Designing a minibinder for a succinyltransferase-like protein

The binder covers a broad, loop-rich surface of a succinyltransferase-like protein from Bacteroidota, where nonpolar side chains mix with polar ones, and reaches onto neighbouring strands and a helix. Nothing here is measured in a lab: the structures are predicted, and each outcome is a computed judgement of the interface.

Target sequence: MKTIIRKLTFYVGQVIRFIYYSYLRMNGIKIGDNTFISLGAKIDTQFGEIIIGDNVHITSGCVLLAHDGAIKQMKPDANPRGKIVIGDNVFIGVNAVVLMNVSIGENSVIGAGSIVNKDIPANVLAIGNPVKILRDLS

Starting binder: DDDDDEEYEQYGDPKVVRKFLRMLVKSENGGKASVDEILYILFGSSSPDESDEERYFRKQAKKVIAEEQ

A model of the two together, with the target as the first chain:
């Protein structure tokens, strides 16, 4: 009984993710192969550009925020749209926030609860609010 | 393969997840990272209310650290 319920849960989850990723792609989000995006993550579909590479893992509670609505309120002529690029083989820990105009290099890990407010080079562990590079992973 | 592999894929392909965990284990504490140290990096403080996702990663981290022994 439990094994059957687990198989059904897995299958339903895979169908839901296929539909969700198709929806994201139809809204212009680029998602690479073997990439996992938690259903509990918030991916901005309305204003900015988000490119997610291959073999990326985005955990629950993460926010990819490709716009700045506050700047539009303060400066109406400012462009609120930003860009996020996540390289291949990146892992983003639970409840991390990736701000607009950030690139995360390949093979990097973002620790839980981090606020990524700047570009992250490849092959590093970065953690913090604001994020800091802790060490090389290569 | 065991019965839990299908549950593990709800939170990502286990092979991909273990690849990430091996990278972290090798880089953390001179290659002697504990399961709790790895989970702290990915999920923050240990909580009595461990999520199903955190439990999945704990199982994978235990497998990776056992391989390193």
């Amino acid at each position: 009984m439990k094994t059957i319920i687990r198989k059904l849960t897995f299958y339903v989850g895979q169908v839901i993710r296929f539909i969700y990723y198709s929806y994201l792609r139809m809204n212009g989000i680029k998602i690479g192969d073997n990439t996992f995006i938690s259903l509990g993550a918030k991916i901005d579909t309305q204003f900015g550009e988000i490119i997610i590479g291959d073999n990326v893992h985005i955990t629950s509670g993460c926010v990819l925020l490709a716009h700045d609505g506050a700047i539009k309120q303060m400066k109406p002529d400012a462009n609120p749209r930003g860009k996020i690029v996540i390289g291949d083989n990146v892992f983003i820990g639970v409840n991390a926030v990736v701000l607009m105009n950030v690139s995360i290099g390949e093979n990097s890990v973002i620790g839980a609860g981090s606020i990524v407010n700047k570009d992250i080079p490849a092959n590093v562990l970065a953690i913090g609010n604001p994020v800091k590079i802790l060490r090389d992973l290569s | 393969d065991d019965d839990d592999d299908e549950e593990y894929e709800q939170y990502g392909d286990p092979k991909v997840v273990r690849k990430f965990l091996r990278m972290l284990v090798k880089s953390e504490n001179g290659g002697k990272a504990s399961v709790d140290e790895i989970l702290y990096i990915l999920f923050g403080s240990s909580s009595p209310d461990e999520s199903d996702e955190e439990r999945y990663f704990r199982k994978q981290a235990k497998k990776v650290i056992a391989e390193e022994q």

Each variant is made from the running best, initially the starting binder, and compared with it. Target residues are always called so, and all others belong to the binder.

What do E6H, E7D, F43A and E53Q do together? They are predicted to be tolerated, and the running best stays. Position 7 loses its salt bridge to target R6, A43 only grazes target V94, and Q53 packs there instead of hydrogen-bonding to target S60. The binder shifts, and new contacts, including L24 against target L125, may compensate.

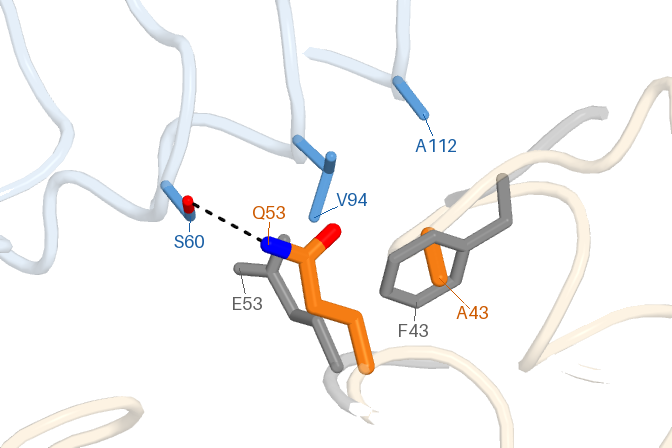
E53Q and F43A near target S60, V94 and A112, with the old binder overlaid on the new pose, old side chains gray, new ones orange and target residues blue. The close-ups each come from a single predicted structure, whose polar contacts are dashed; only those that persist from model to model count as bonds in the text.

How do F20E and M23F in helix 2 fare with I41P and F43Y in helix 3? The variant scores below the start and cannot be placed reliably. F20 originally lies against target N89, V90 and F91, where a charge may fit poorly, and proline could disturb the backbone hydrogen bond between position 41 and target A112.

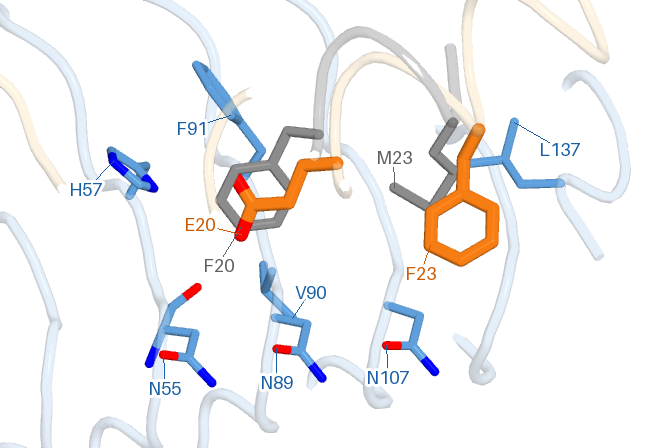
F20E and M23F near target N89, F91 and L137.

What about E6K, E7D, L42M and E53A? This set is expected to hurt. Alanine cannot reproduce the hydrogen bonds from E53 to target S60, but with four swaps and an uncertain pose, the cause stays open.

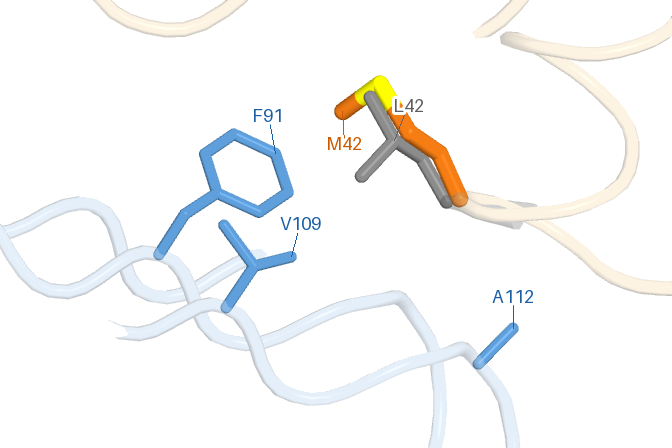
L42M overlaid on the earlier pose, near target F91, V109 and A112.

Does I41L in helix 3 make a difference? It scores about level with the start and is not kept. Leucine retains the backbone bond to target A112 and packing against target L125, while losing target I127. Either branched, nonpolar side chain seems adequate.

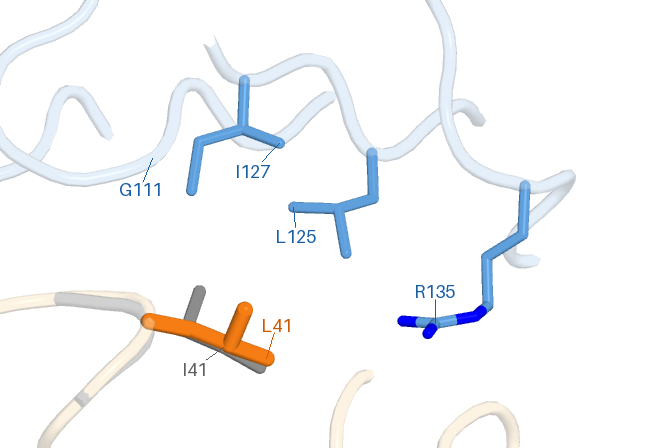
I41L near target G111, L125, I127 and R135.

What follows from E7M, L42K, F43A and E53L? The result is expected to be a much weaker binder, with no dependable pose. Lysine brings charge to where L42 meets target F91, and L53 cannot hydrogen-bond through its side chain to target S60. Either mismatch could contribute.

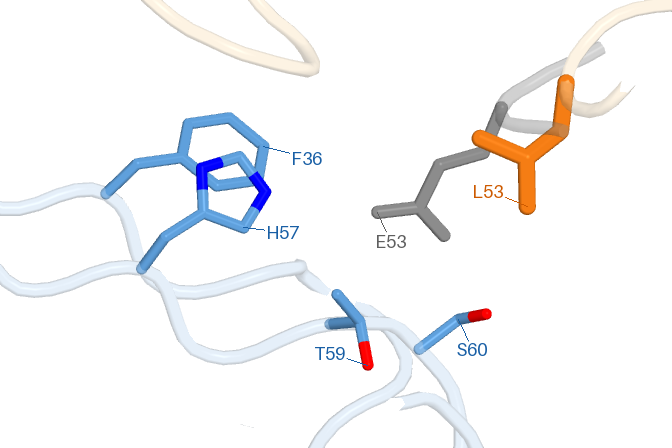
E53L overlaid on the earlier pose, near target H57, T59 and S60.

How does the binder take D3G, E6L, E53Q and F57S? It underperforms in silico, and its placement is uncertain. D3 and E6 hardly engage the target, whereas F57 in helix 4 rests against target H57 and F91, so losing that ring is a plausible cause.

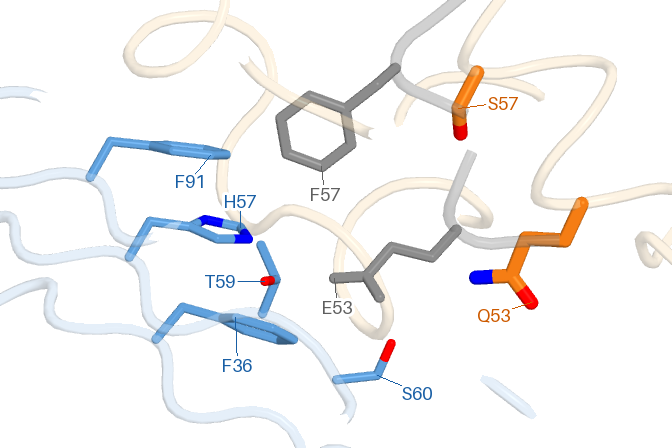
E53Q and F57S overlaid on the earlier pose, near target H57, S60 and F91.

What does L42M in helix 3 do alone? It scores far above the start and becomes the running best. Like leucine, methionine packs against target F91 and shares a backbone hydrogen bond with target V94. Its flexibility may let helix 2 settle closer: V16, F20 and L24 gain contacts with target N55, H57 and L125 respectively, although E53 loses a bond to target S60. Its earlier companion swaps apparently masked the benefit.

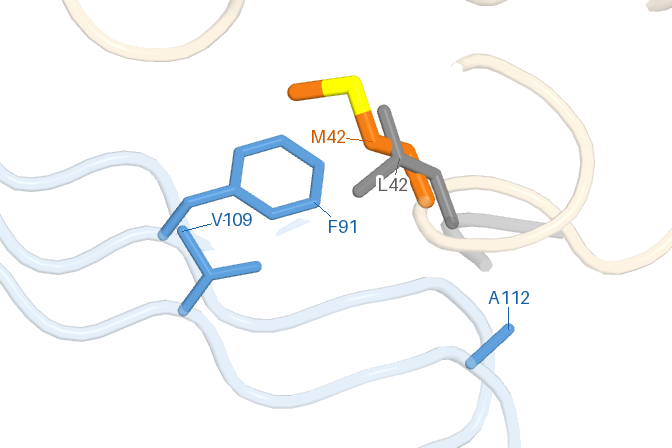
L42M near target F91, V109 and A112.

What comes of Y11F, in the loop after helix 1? The swap is predicted to be tolerated but is not adopted. Both rings lie against target F36, suggesting that the hydroxyl adds little.

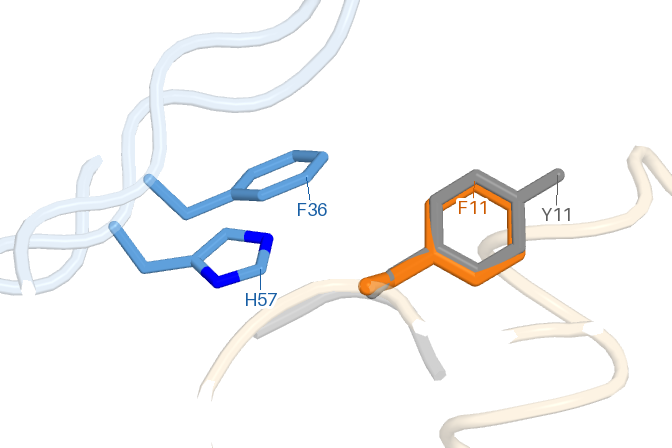
Y11F near target F36 and H57.

Where do E9S, F20W, E28F and M42L lead? They are predicted to be highly damaging. Tryptophan keeps target F91 and reaches target V109 but gives up target H57, N89 and V90, while F28 replaces a salt bridge to target R135 with packing. Undoing M42 could explain much of the drop by itself.

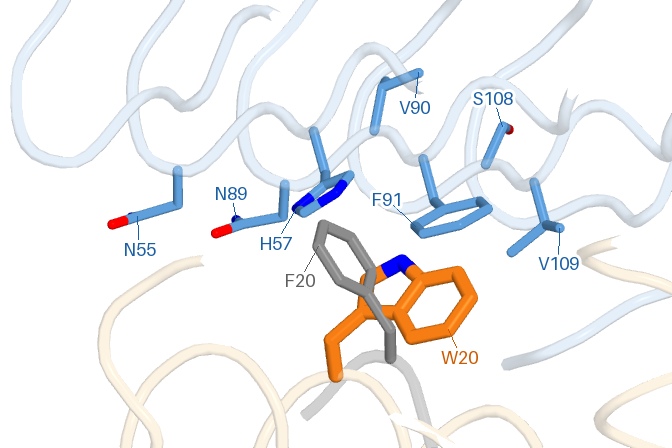
F20W near target H57, N89, F91 and V109.

How does E28M, in the loop after helix 2, compare? It is expected neither to help nor to hurt, so E28 stays. Methionine only brushes target R135, which suggests that the salt bridge is dispensable, though a new backbone bond between Q10 and target R17 may offset its loss.

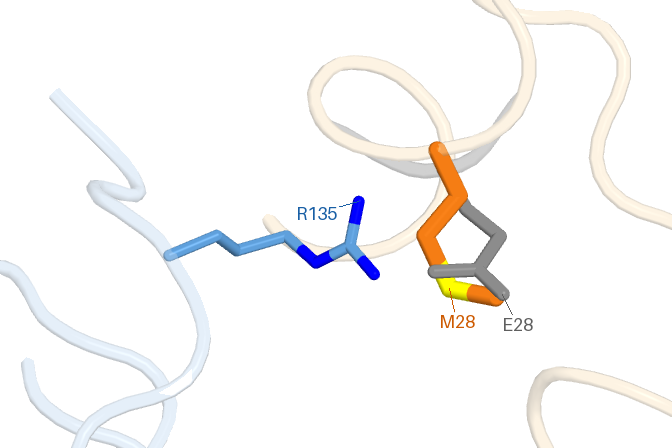
E28M beside target R135.

What happens with F43Y in helix 3? It scores below the running best. Tyrosine still meets target V94 and adds target T59, while D13 gains a hydrogen bond to target N34. These contacts do not explain the decline.

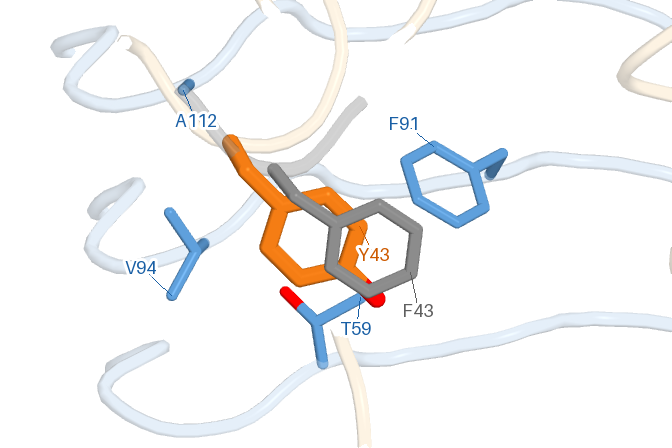
F43Y near target T59, F91, V94 and A112.

And V16S, Y40R, F43L and F57K together? This variant underperforms badly in silico and has no trustworthy pose. Serine shrinks the side chain facing target N55, and lysine replaces the ring against target H57 and F91. Lost packing and added charge may both matter.

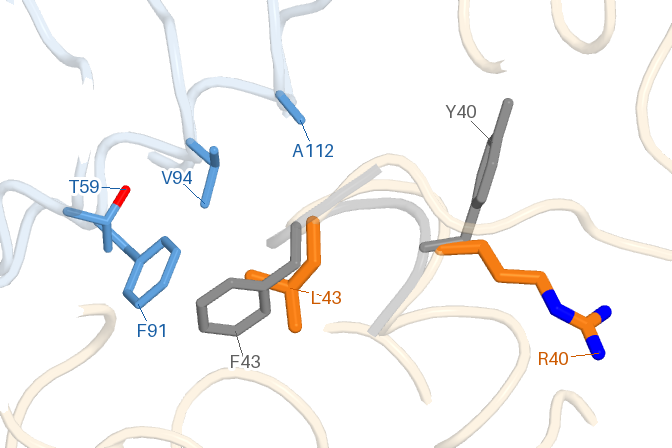
F43L and Y40R near target T59, F91, V94 and A112.

What is the effect of L24M, S27G, I41G and G44D? They are expected to hurt greatly, leaving the pose unresolved. Beforehand, L24 contacts target V109 and L125, and I41 also leans on target L125. Glycine removes that isoleucine packing, and the two glycines may loosen their helices.

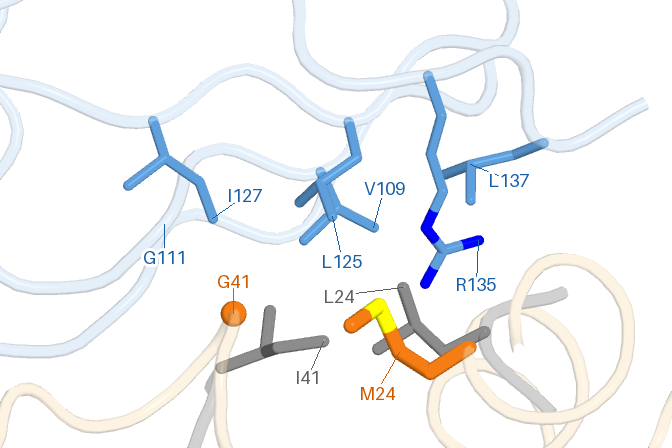
L24M and I41G near target V109, L125 and I127.

How does F20Y in helix 2 turn out? It scores roughly even with the running best, and F20 remains. Tyrosine preserves the packing against target H57, N89, V90 and F91 and adds hydrogen bonds to the backbone of target N55 and H57. Those bonds may merely repay the cost of taking the hydroxyl out of water.

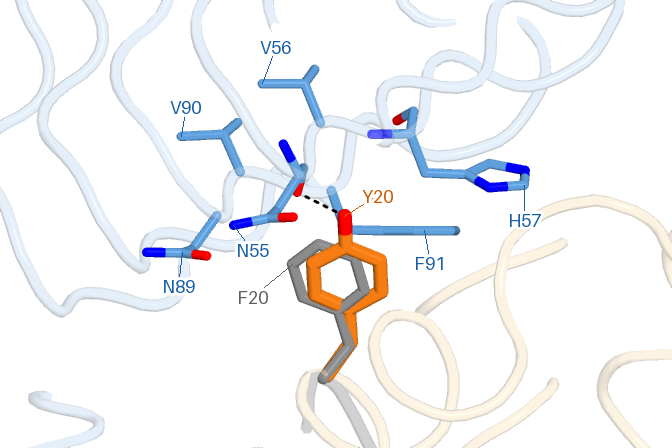
F20Y near target N55, H57, N89 and F91.

What do E7L, V16I, F20W and F57I produce? The variant is expected to be a far weaker binder. I16 adds contact with target N34, but W20 loses target V90, and I57 leaves target H57 and scarcely reaches target F91. A poorer fit around these target rings is a reasonable inference, though no swap is isolated.

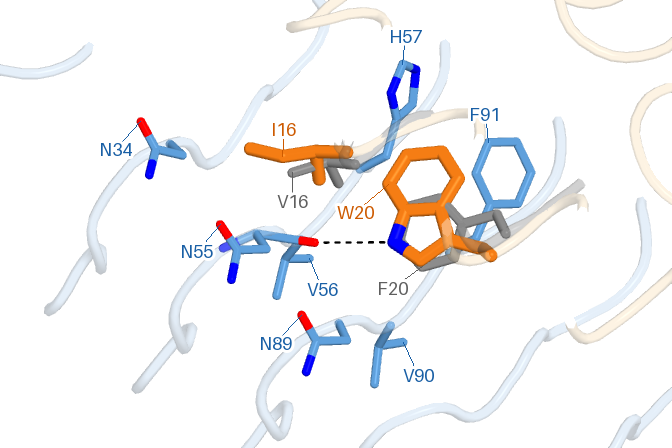
F20W and V16I near target N34, N55, H57 and F91.

How about Q10N, Y11F, K26R and Y40T? The combination outperforms the running best in silico, and all four swaps carry forward. Where Q10 skims target F10, the shorter N10 hydrogen-bonds to that residue's backbone and packs against target F10 and G13. S27 also gains a backbone bond to target R135. F11 eases away from target F36, T40 stays marginal and R26 has no steady contact, so N10 is a plausible but unproven contributor.

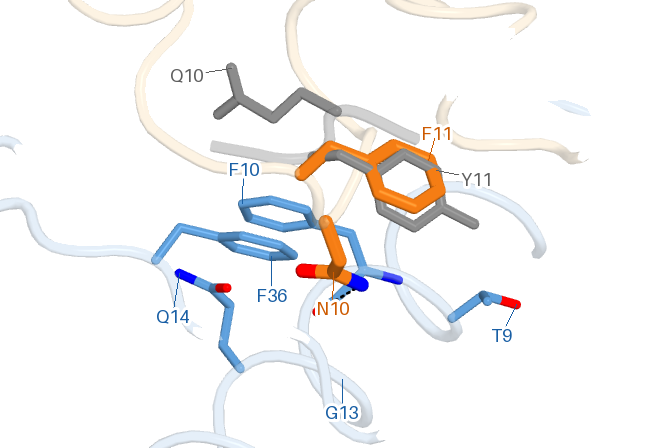
Q10N and Y11F near target F10, G13 and F36, with the old binder overlaid on the new pose.

What results from D4Q, D5L and E7R in helix 1, plus L24K? The set is predicted to be severely damaging, with no reliable placement. Leucine cannot keep D5's salt bridge to target R6, and lysine probably suits the nonpolar target V109 and L125 poorly.

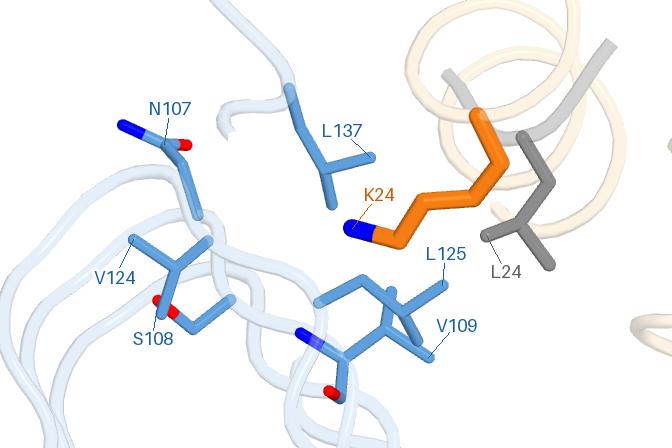
L24K overlaid on the earlier pose, near target V109, L125 and L137.

Do D5E, Y8L, F11S and E28M change the picture? They are predicted to be tolerated, and the running best stands. Salt bridges to target R6 and R135 disappear, while L8 keeps tyrosine's contacts with target K7 and F10 and adds target R6. S11 touches as lightly as F11. These edges of the interface seem forgiving.

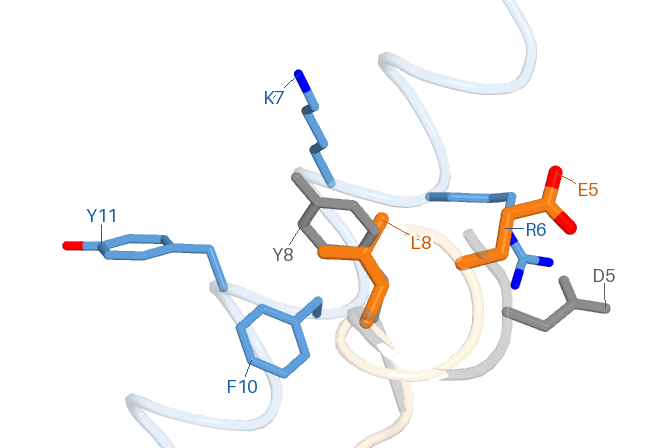
Y8L and D5E near target R6, K7 and F10.

The best design overall carries Q10N, Y11F, K26R, Y40T and L42M. It scores far above the start, with a confidently predicted interface.

Final binder: DDDDDEEYENFGDPKVVRKFLRMLVRSENGGKASVDEILTIMFGSSSPDESDEERYFRKQAKKVIAEEQ

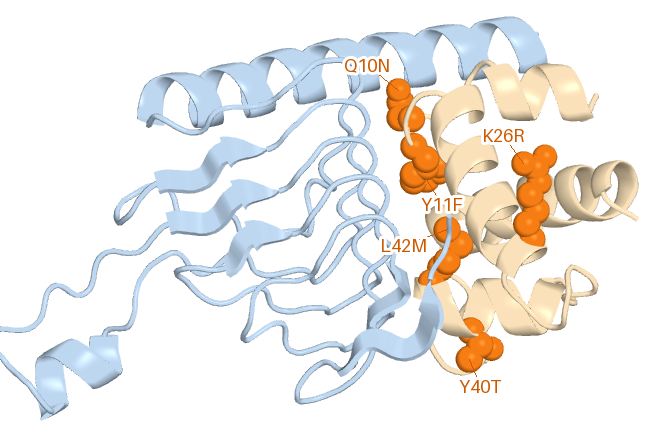
The final complex, with the target pale blue, the binder pale orange and side chains that differ from the start as orange spheres.

What does this target want from a binder? The predictions favor nonpolar packing around target F91, with methionine at 42 the clearest single gain. They favor phenylalanine or tyrosine at 20, isoleucine or leucine at 41, and phenylalanine over tyrosine at 43, with positions 41 and 42 making backbone bonds to target A112 and V94. Evidence from combined swaps also supports F57 against target H57 and F91, L24 against target V109 and L125, and N10 beside target F10.

The outer salt bridges appear optional. The predictions argue against charges at 20, 24, 42 or 57, tryptophan at 20, and glycine or proline at 41, although each of those swaps appears only alongside others.